# Fitting a minibinder to an exposed strand of CheD

An exposed β-strand offers backbone hydrogen bonds, but water already satisfies them. A binder must replace that water while accommodating the greasy and charged side chains nearby. That is the problem posed by this site on CheD, a probable bacterial chemoreceptor glutamine deamidase.

Target sequence: MSSETWGASADEAERRRWFDPTFKIMAVKVLPGEHYVSTAGQEMIVTVLGSCVAACVWDTRMRIGGMNHFMLPDSGSGGDVPVDKAMRFGNFAMEELINDVLRRGGRRDSLEIKVFGGGNVLPGMGGAGTGSAPIGDRNAIFVRQYLSEEGYRITAEDLGGPHPRRIHFFPRLGKVIRLFLKKDVERAVLNREMSYRSRLQTVQVEGEIELFD

Starting 75-residue minibinder: MKKKKFRAKIDFIELKEGDEEDPLQINEDDIQEVLNKYAKENPDDVGKTVKISVTVENDKGKEFEVKVTAKIILE

Predicted complex (target, then binder):
Amino acid sequence: MSSETWGASADEAERRRWFDPTFKIMAVKVLPGEHYVSTAGQEMIVTVLGSCVAACVWDTRMRIGGMNHFMLPDSGSGGDVPVDKAMRFGNFAMEELINDVLRRGGRRDSLEIKVFGGGNVLPGMGGAGTGSAPIGDRNAIFVRQYLSEEGYRITAEDLGGPHPRRIHFFPRLGKVIRLFLKKDVERAVLNREMSYRSRLQTVQVEGEIELFD
Amino acid sequence: MKKKKFRAKIDFIELKEGDEEDPLQINEDDIQEVLNKYAKENPDDVGKTVKISVTVENDKGKEFEVKVTAKIILE
Repeated sequence: MSSETWGASADEAERRRWFDPTFKIMAVKVLPGEHYVSTAGQEMIVTVLGSCVAACVWDTRMRIGGMNHFMLPDSGSGGDVPVDKAMRFGNFAMEELINDVLRRGGRRDSLEIKVFGGGNVLPGMGGAGTGSAPIGDRNAIFVRQYLSEEGYRITAEDLGGPHPRRIHFFPRLGKVIRLFLKKDVERAVLNREMSYRSRLQTVQVEGEIELFD
Repeated sequence: MKKKKFRAKIDFIELKEGDEEDPLQINEDDIQEVLNKYAKENPDDVGKTVKISVTVENDKGKEFEVKVTAKIILE
């Protein structure tokens, strides 16, 4: 039995650091269920997205930023979690990232936010003939709606479609470089997302998620 | 009294499959110059998001195209 697991804490995200020779910069990887805010001057934040979404939050005045990686738990007819609790989970993922940027000196009126992901890469997760939106579309709809309702400006988006993405976010500059991943990478992305999806069902059964103002 | 100029605000840059395998040096100032020229030449695109192919070089001097998604603005 393998005991290798990927944690969601900021400490574990820091252990996922490397010098990236392609971009000649220190990189920090964000795994599903995590966020990371960089205040160091020479980092990029990297994540790989299938049906999950990432928000890249940049404070233009302080030149700091961070990125998250999340999906909504399954809900309604397709899952075990009530819709309102799935929405609260998504709210928490967004507020945790934004509040962390604000705690480090950001301001709501200085934020620029870019969103990526929401791809249709997972088989059997809704779609044609089921009457349900694919899970990637649900995640994309959520993040657009959240940011609109909270009054944040989405300055760029790249959501949906059939391909996984690798996102490179440069938080000092607010710059994003996006790569669509090759078809042969799709299996690994699917497996990671199925594991994350399974964990979300367990966490939601254990209790409510508290949101910070 | 403000003087407004046509510009492009870069949303994100797309790499092609395979281009990430070599060390890259993308000169963003050169990309920005090409995009601002596009904006000046296409005033009807103000308010639109466009995707423009821009030729850049890697560290080995090899040219390749990146696609840049940008919003055309007048400010």

Every structure and every verdict on binding here is computed, not measured. Each round mutates the baseline, meaning the best design so far. Residues belong to the binder unless assigned to CheD.

## Round 1: phenylalanine in place of Ile10

With phenylalanine in place of Ile10, in the binder's first strand, the design ranks far worse. Isoleucine only grazes CheD's Lys114, and the variant cannot be placed reliably on the target. The ring may be too bulky, although that faint original contact explains little.

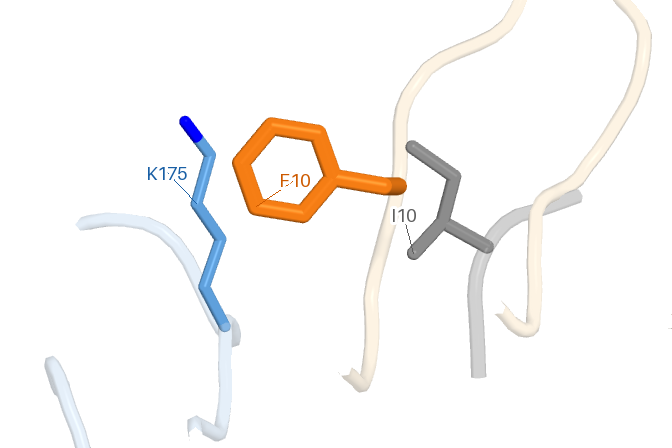
Phenylalanine (orange) in place of Ile10 (gray), with CheD's Lys175 (blue). Each close-up shows one of several predicted models, with close polar atoms joined by dashes; the text goes by what most predictions agree on, which may be fewer bonds.

## Round 2: leucine in place of Glu14

Leucine in place of Glu14, on the same strand, greatly reduces predicted binding. Glutamate forms a salt bridge with CheD's Arg178; leucine lies against CheD's Arg178 and Asp158 but offers no charge. The binder also shifts, so the lost bridge is probably only part of the cost.

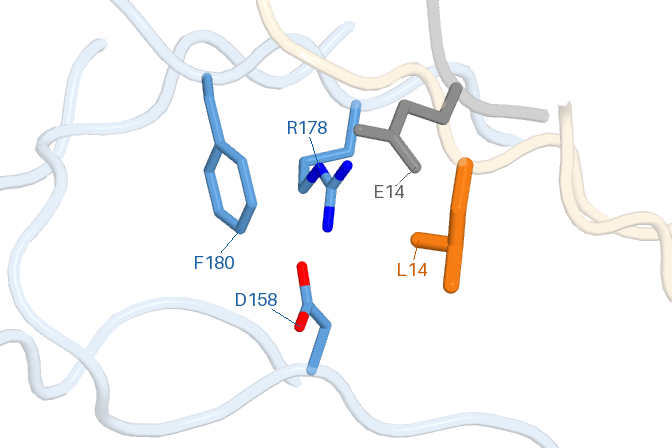
Leucine in place of Glu14, with CheD's Asp158, Arg178 and Phe180.

## Round 3: leucine in place of Lys16

Leucine in place of Lys16, in the loop after that strand, lowers predicted affinity. Both side chains merely brush CheD's Leu179, so the contacts leave this unexplained.

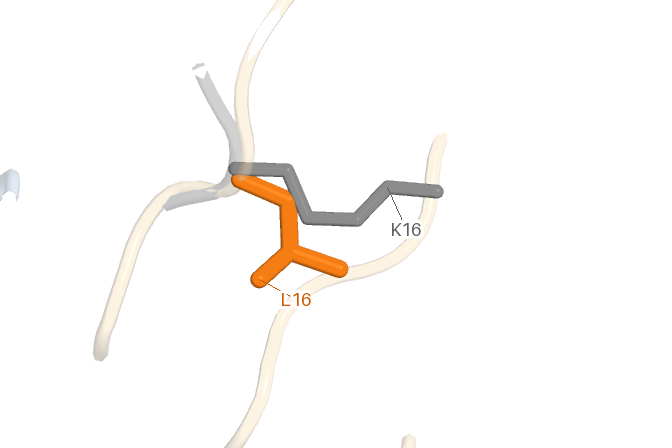
Leucine in place of Lys16, with no CheD residue near enough to show.

## Round 4: arginine in place of Asp59

Arginine in place of Asp59, in a later loop, makes the modelled interaction much weaker. Aspartate pairs with CheD's Lys24, whereas the variant has no dependable binding geometry. Reversing the charge plausibly turns attraction into repulsion.

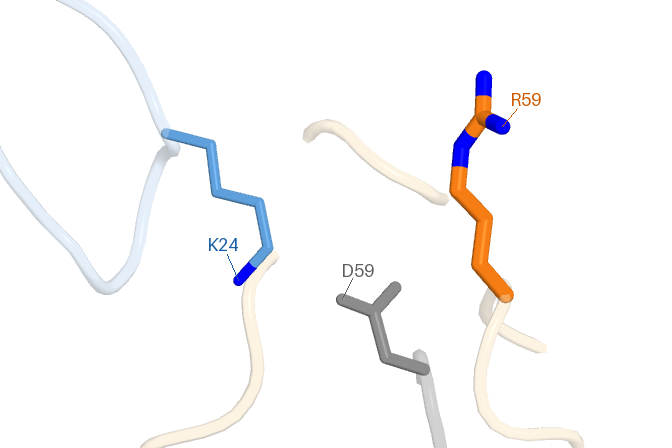
Arginine in place of Asp59, with CheD's Lys24.

## Round 5: methionine in place of Ile13

Methionine in place of Ile13, in the first strand, ranks worse. The backbone hydrogen bonds to CheD's Val176 and Arg178 survive, and methionine adds packing against CheD's Lys175. However, Leu15 and Leu24 lose packing against CheD's Phe23 and Thr22, respectively. Isoleucine's β-branched shape may also support the strand better.

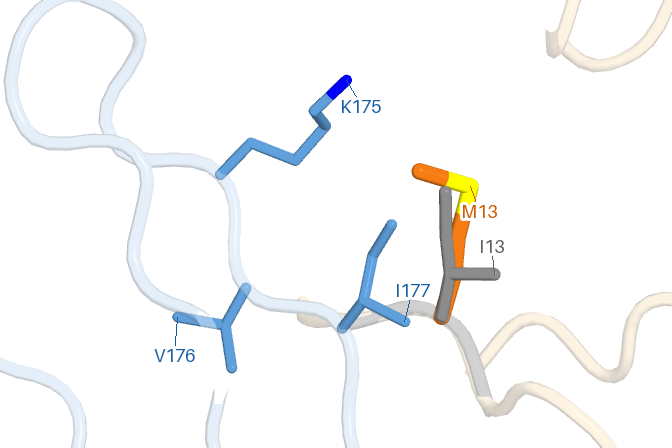
Methionine in place of Ile13, with CheD's Lys175, Val176 and Ile177.

## Round 6: phenylalanine in place of Leu15

With phenylalanine in place of Leu15, the design is expected to be a much weaker binder. Leucine, at the strand's end, nestles against CheD's Phe23 and Ile177 and pairs backbones with CheD's Arg178. No trustworthy complex emerges with phenylalanine, suggesting that a rigid ring fits poorly here.

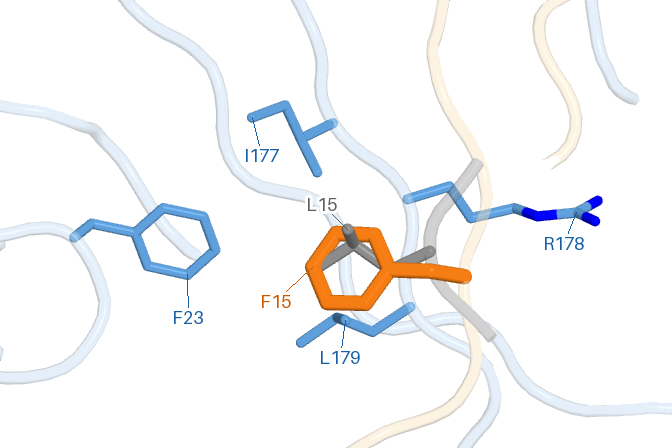
Phenylalanine in place of Leu15, with CheD's Phe23, Ile177, Arg178 and Leu179.

## Round 7: Ser12, Ala22, Ile24 and Ala28

This round puts serine in place of Phe12, alanine in place of Asp22, isoleucine in place of Leu24 and alanine in place of Glu28. Predicted affinity is far lower, and the variant's placement is uncertain.

In the baseline, Phe12 reaches from the strand to CheD's Phe116, Asp158, Val176 and Arg178. In the loop, Asp22 skims CheD's Thr22 and Leu24 rests on CheD's Thr22 and Phe23. Glu28, in the helix, pairs with CheD's Lys175. Losing hydrophobic bulk or that salt bridge could matter, but no single mutation can be blamed.

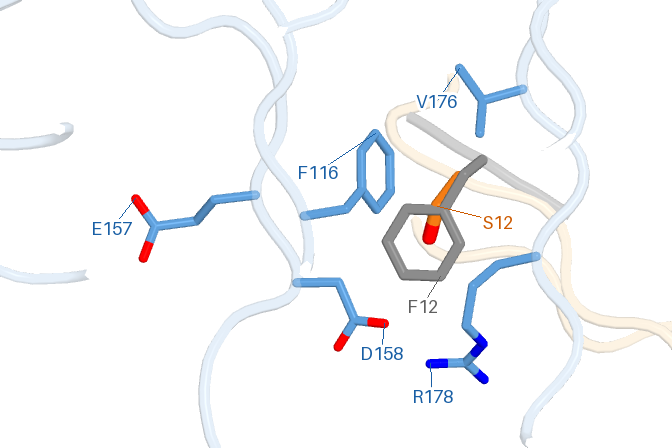
Serine in place of Phe12, overlaid on the earlier pose, with CheD's Phe116, Asp158, Val176 and Arg178.

## Round 8: tyrosine in place of Pro23

Tyrosine in place of Pro23, in the loop, improves predicted binding. Proline hardly reaches CheD's Pro21, Thr22 and Lys24. Tyrosine lies against CheD's Lys175 and Ile177 and hydrogen-bonds to that lysine. A ring with a polar tip seems to suit this mixed surface, even though Glu20 and Leu24 give up hydrogen bonds to CheD's Thr22. This variant replaces the starting design as the baseline.

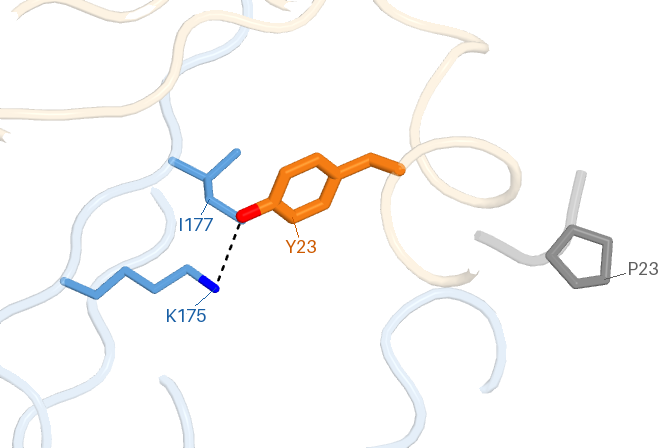
Tyrosine in place of Pro23, with the old binder overlaid on the new pose beside CheD's Lys175 and Ile177.

## Round 9: Thr12, Met15, Ile23 and Val28

Here threonine goes in place of Phe12, methionine in place of Leu15, isoleucine in place of Tyr23 and valine in place of Glu28. The design ranks far worse and yields no reliable complex. Two packing residues on the strand change, while the side chains that make a hydrogen bond and a salt bridge to CheD's Lys175 disappear. Their separate costs are unknown.

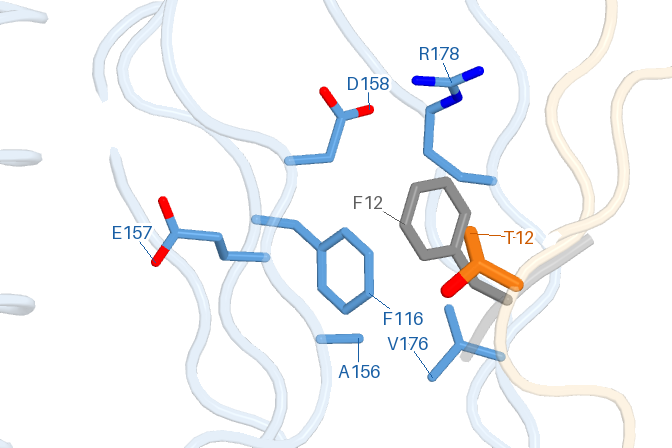
Threonine in place of Phe12, with CheD's Phe116, Ala156, Val176 and Arg178.

## Round 10: aspartate in place of Tyr23

With aspartate in place of Tyr23, the modelled interaction gets weaker. Aspartate gains a salt bridge to CheD's Lys24, and Leu24 recovers its backbone bond to CheD's Thr22. Apparently these do not repay the loss of tyrosine's contacts with CheD's Lys175 and Ile177.

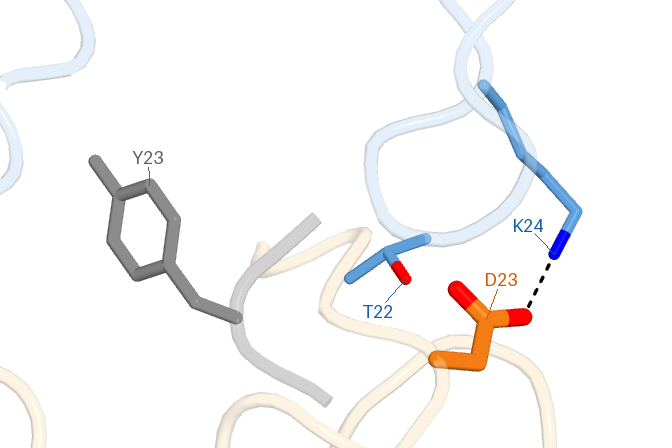
Aspartate in place of Tyr23, with the old binder overlaid on the new pose beside CheD's Thr22 and Lys24.

## Round 11: threonine in place of Leu24

Threonine in place of Leu24 gives higher predicted affinity and joins the baseline. Both loop residues sit against CheD's Phe23, and Glu20 loses packing with CheD's Thr22, so the contacts do not explain the gain. Perhaps a smaller, more polar side chain suits this loop.

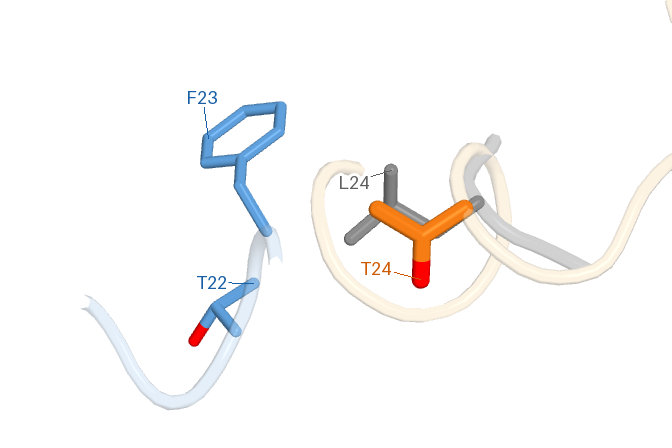
Threonine in place of Leu24, with CheD's Thr22 and Phe23.

## Round 12: proline in place of Lys16

Proline in place of Lys16 reduces predicted binding. Like lysine, it makes only glancing contact around CheD's Leu179. The binder shifts, with Lys9 trading its salt bridge to CheD's Glu112 for a hydrogen bond to the backbone of CheD's Leu173. Since leucine also ranks worse here, lysine's charge or polarity may help indirectly.

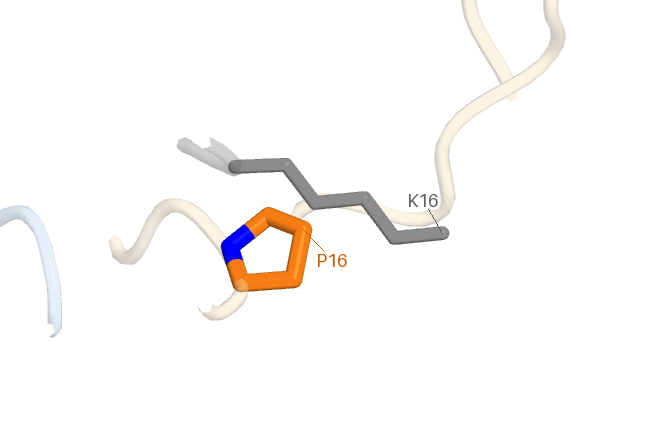
Proline in place of Lys16, with no CheD residue near enough to show.

## Round 13: Leu11, Met20, Asp28 and Glu69

This round combines leucine in place of Asp11, methionine in place of Glu20, aspartate in place of Glu28 and glutamate in place of Thr69. Predicted binding is essentially unchanged, and the baseline stays.

Leu11 preserves contacts with CheD's Lys114 and Ala156, and Asp28 keeps the bridge to CheD's Lys175. In the loop, Met20 exchanges a salt bridge with CheD's Arg166 for packing against CheD's His168. Glu69, on the third strand, just reaches CheD's Glu157. The effects may be small or may cancel.

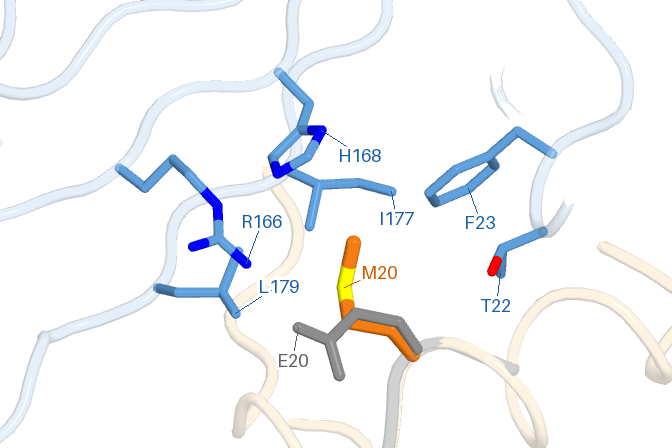
Methionine in place of Glu20, with CheD's Phe23, Arg166, His168 and Leu179.

## Round 14: Leu12, Tyr25, Glu26 and Arg71

With leucine in place of Phe12, tyrosine in place of Gln25, glutamate in place of Ile26 and arginine in place of Lys71, the modelled interaction gets stronger. All four enter the baseline.

Leu12 still covers CheD's Phe116 and Val176, and meets CheD's Ala156 instead of Asp158 and Arg178. The other three positions have no stable contact beforehand. Now Tyr25, in the helix, pairs backbones with CheD's Thr22 and leans on CheD's Phe23 and Lys24. Arg71, on the third strand, bridges to CheD's Glu112 despite the positive charges of CheD's Lys114 and Arg153 nearby. Glu26 remains unengaged. The whole binder shifts too, and the credit cannot be divided among the mutations.

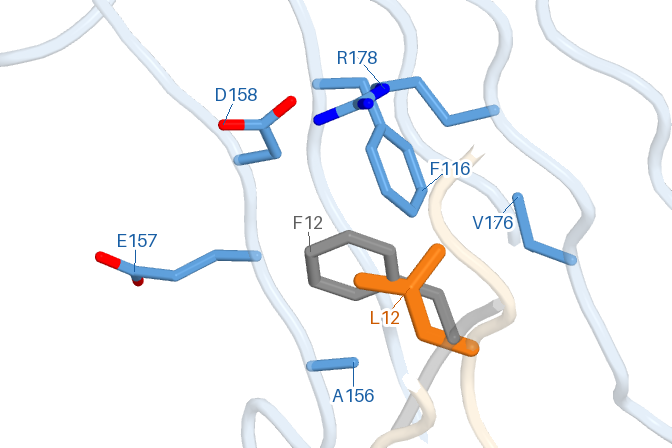
Leucine in place of Phe12, with CheD's Phe116, Ala156, Asp158, Val176 and Arg178.

## Round 15: tryptophan in place of Asp11

Tryptophan in place of Asp11, in the first strand, ranks far worse. It keeps the backbone bond to CheD's Val176 and lies against CheD's Lys114 and Thr155, but aspartate's salt bridge to that lysine vanishes, as does Arg71's to CheD's Glu112. Leucine is tolerated here in round 13, among other mutations and in the earlier pose, so the cause may be bulk, or a charge that matters only after the shift.

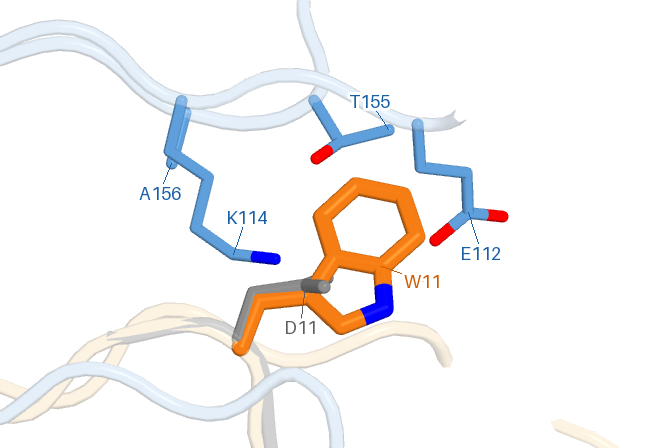
Tryptophan in place of Asp11, with CheD's Glu112, Lys114, Thr155 and Ala156.

## The resulting design

The best design overall comes from round 14 and ranks far better than the start, with a confidently predicted interface. It carries Leu12, Tyr23, Thr24, Tyr25, Glu26 and Arg71.

Final sequence: MKKKKFRAKIDLIELKEGDEEDYTYENEDDIQEVLNKYAKENPDDVGKTVKISVTVENDKGKEFEVKVTARIILE

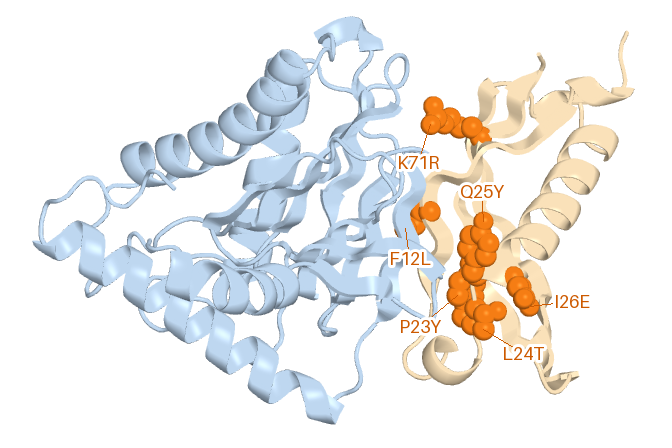
The final complex, with CheD pale blue, the binder pale orange and side chains that differ from the start as orange spheres.

## What CheD wants from a binder

The predictions favor a strand whose backbone at positions 11, 13 and 15 pairs with CheD's Val176, Arg178 and Phe180. Along it, they prefer isoleucine at 10 and 13 and leucine at 15, and appear to favor leucine or phenylalanine at 12, over CheD's Phe116. Acidic side chains at 11, 14 and 28 complement CheD's Lys114, Arg178 and Lys175, respectively.

Beyond the strand, tyrosine at 23 and threonine at 24 each improve predicted binding individually. Tyr25 and Arg71 widen the interface, though their support comes only from a combined change.

The predictions disfavor aromatic rings at 10, 11 and 15, leucine at 14, leucine or proline at 16, aspartate at 23 and charge reversal at 59. Small polar residues at 12 are suspect but are never tested alone. Overall, the models favor hydrophobic groups sized to their surroundings, with the neighbouring charge pairs kept intact.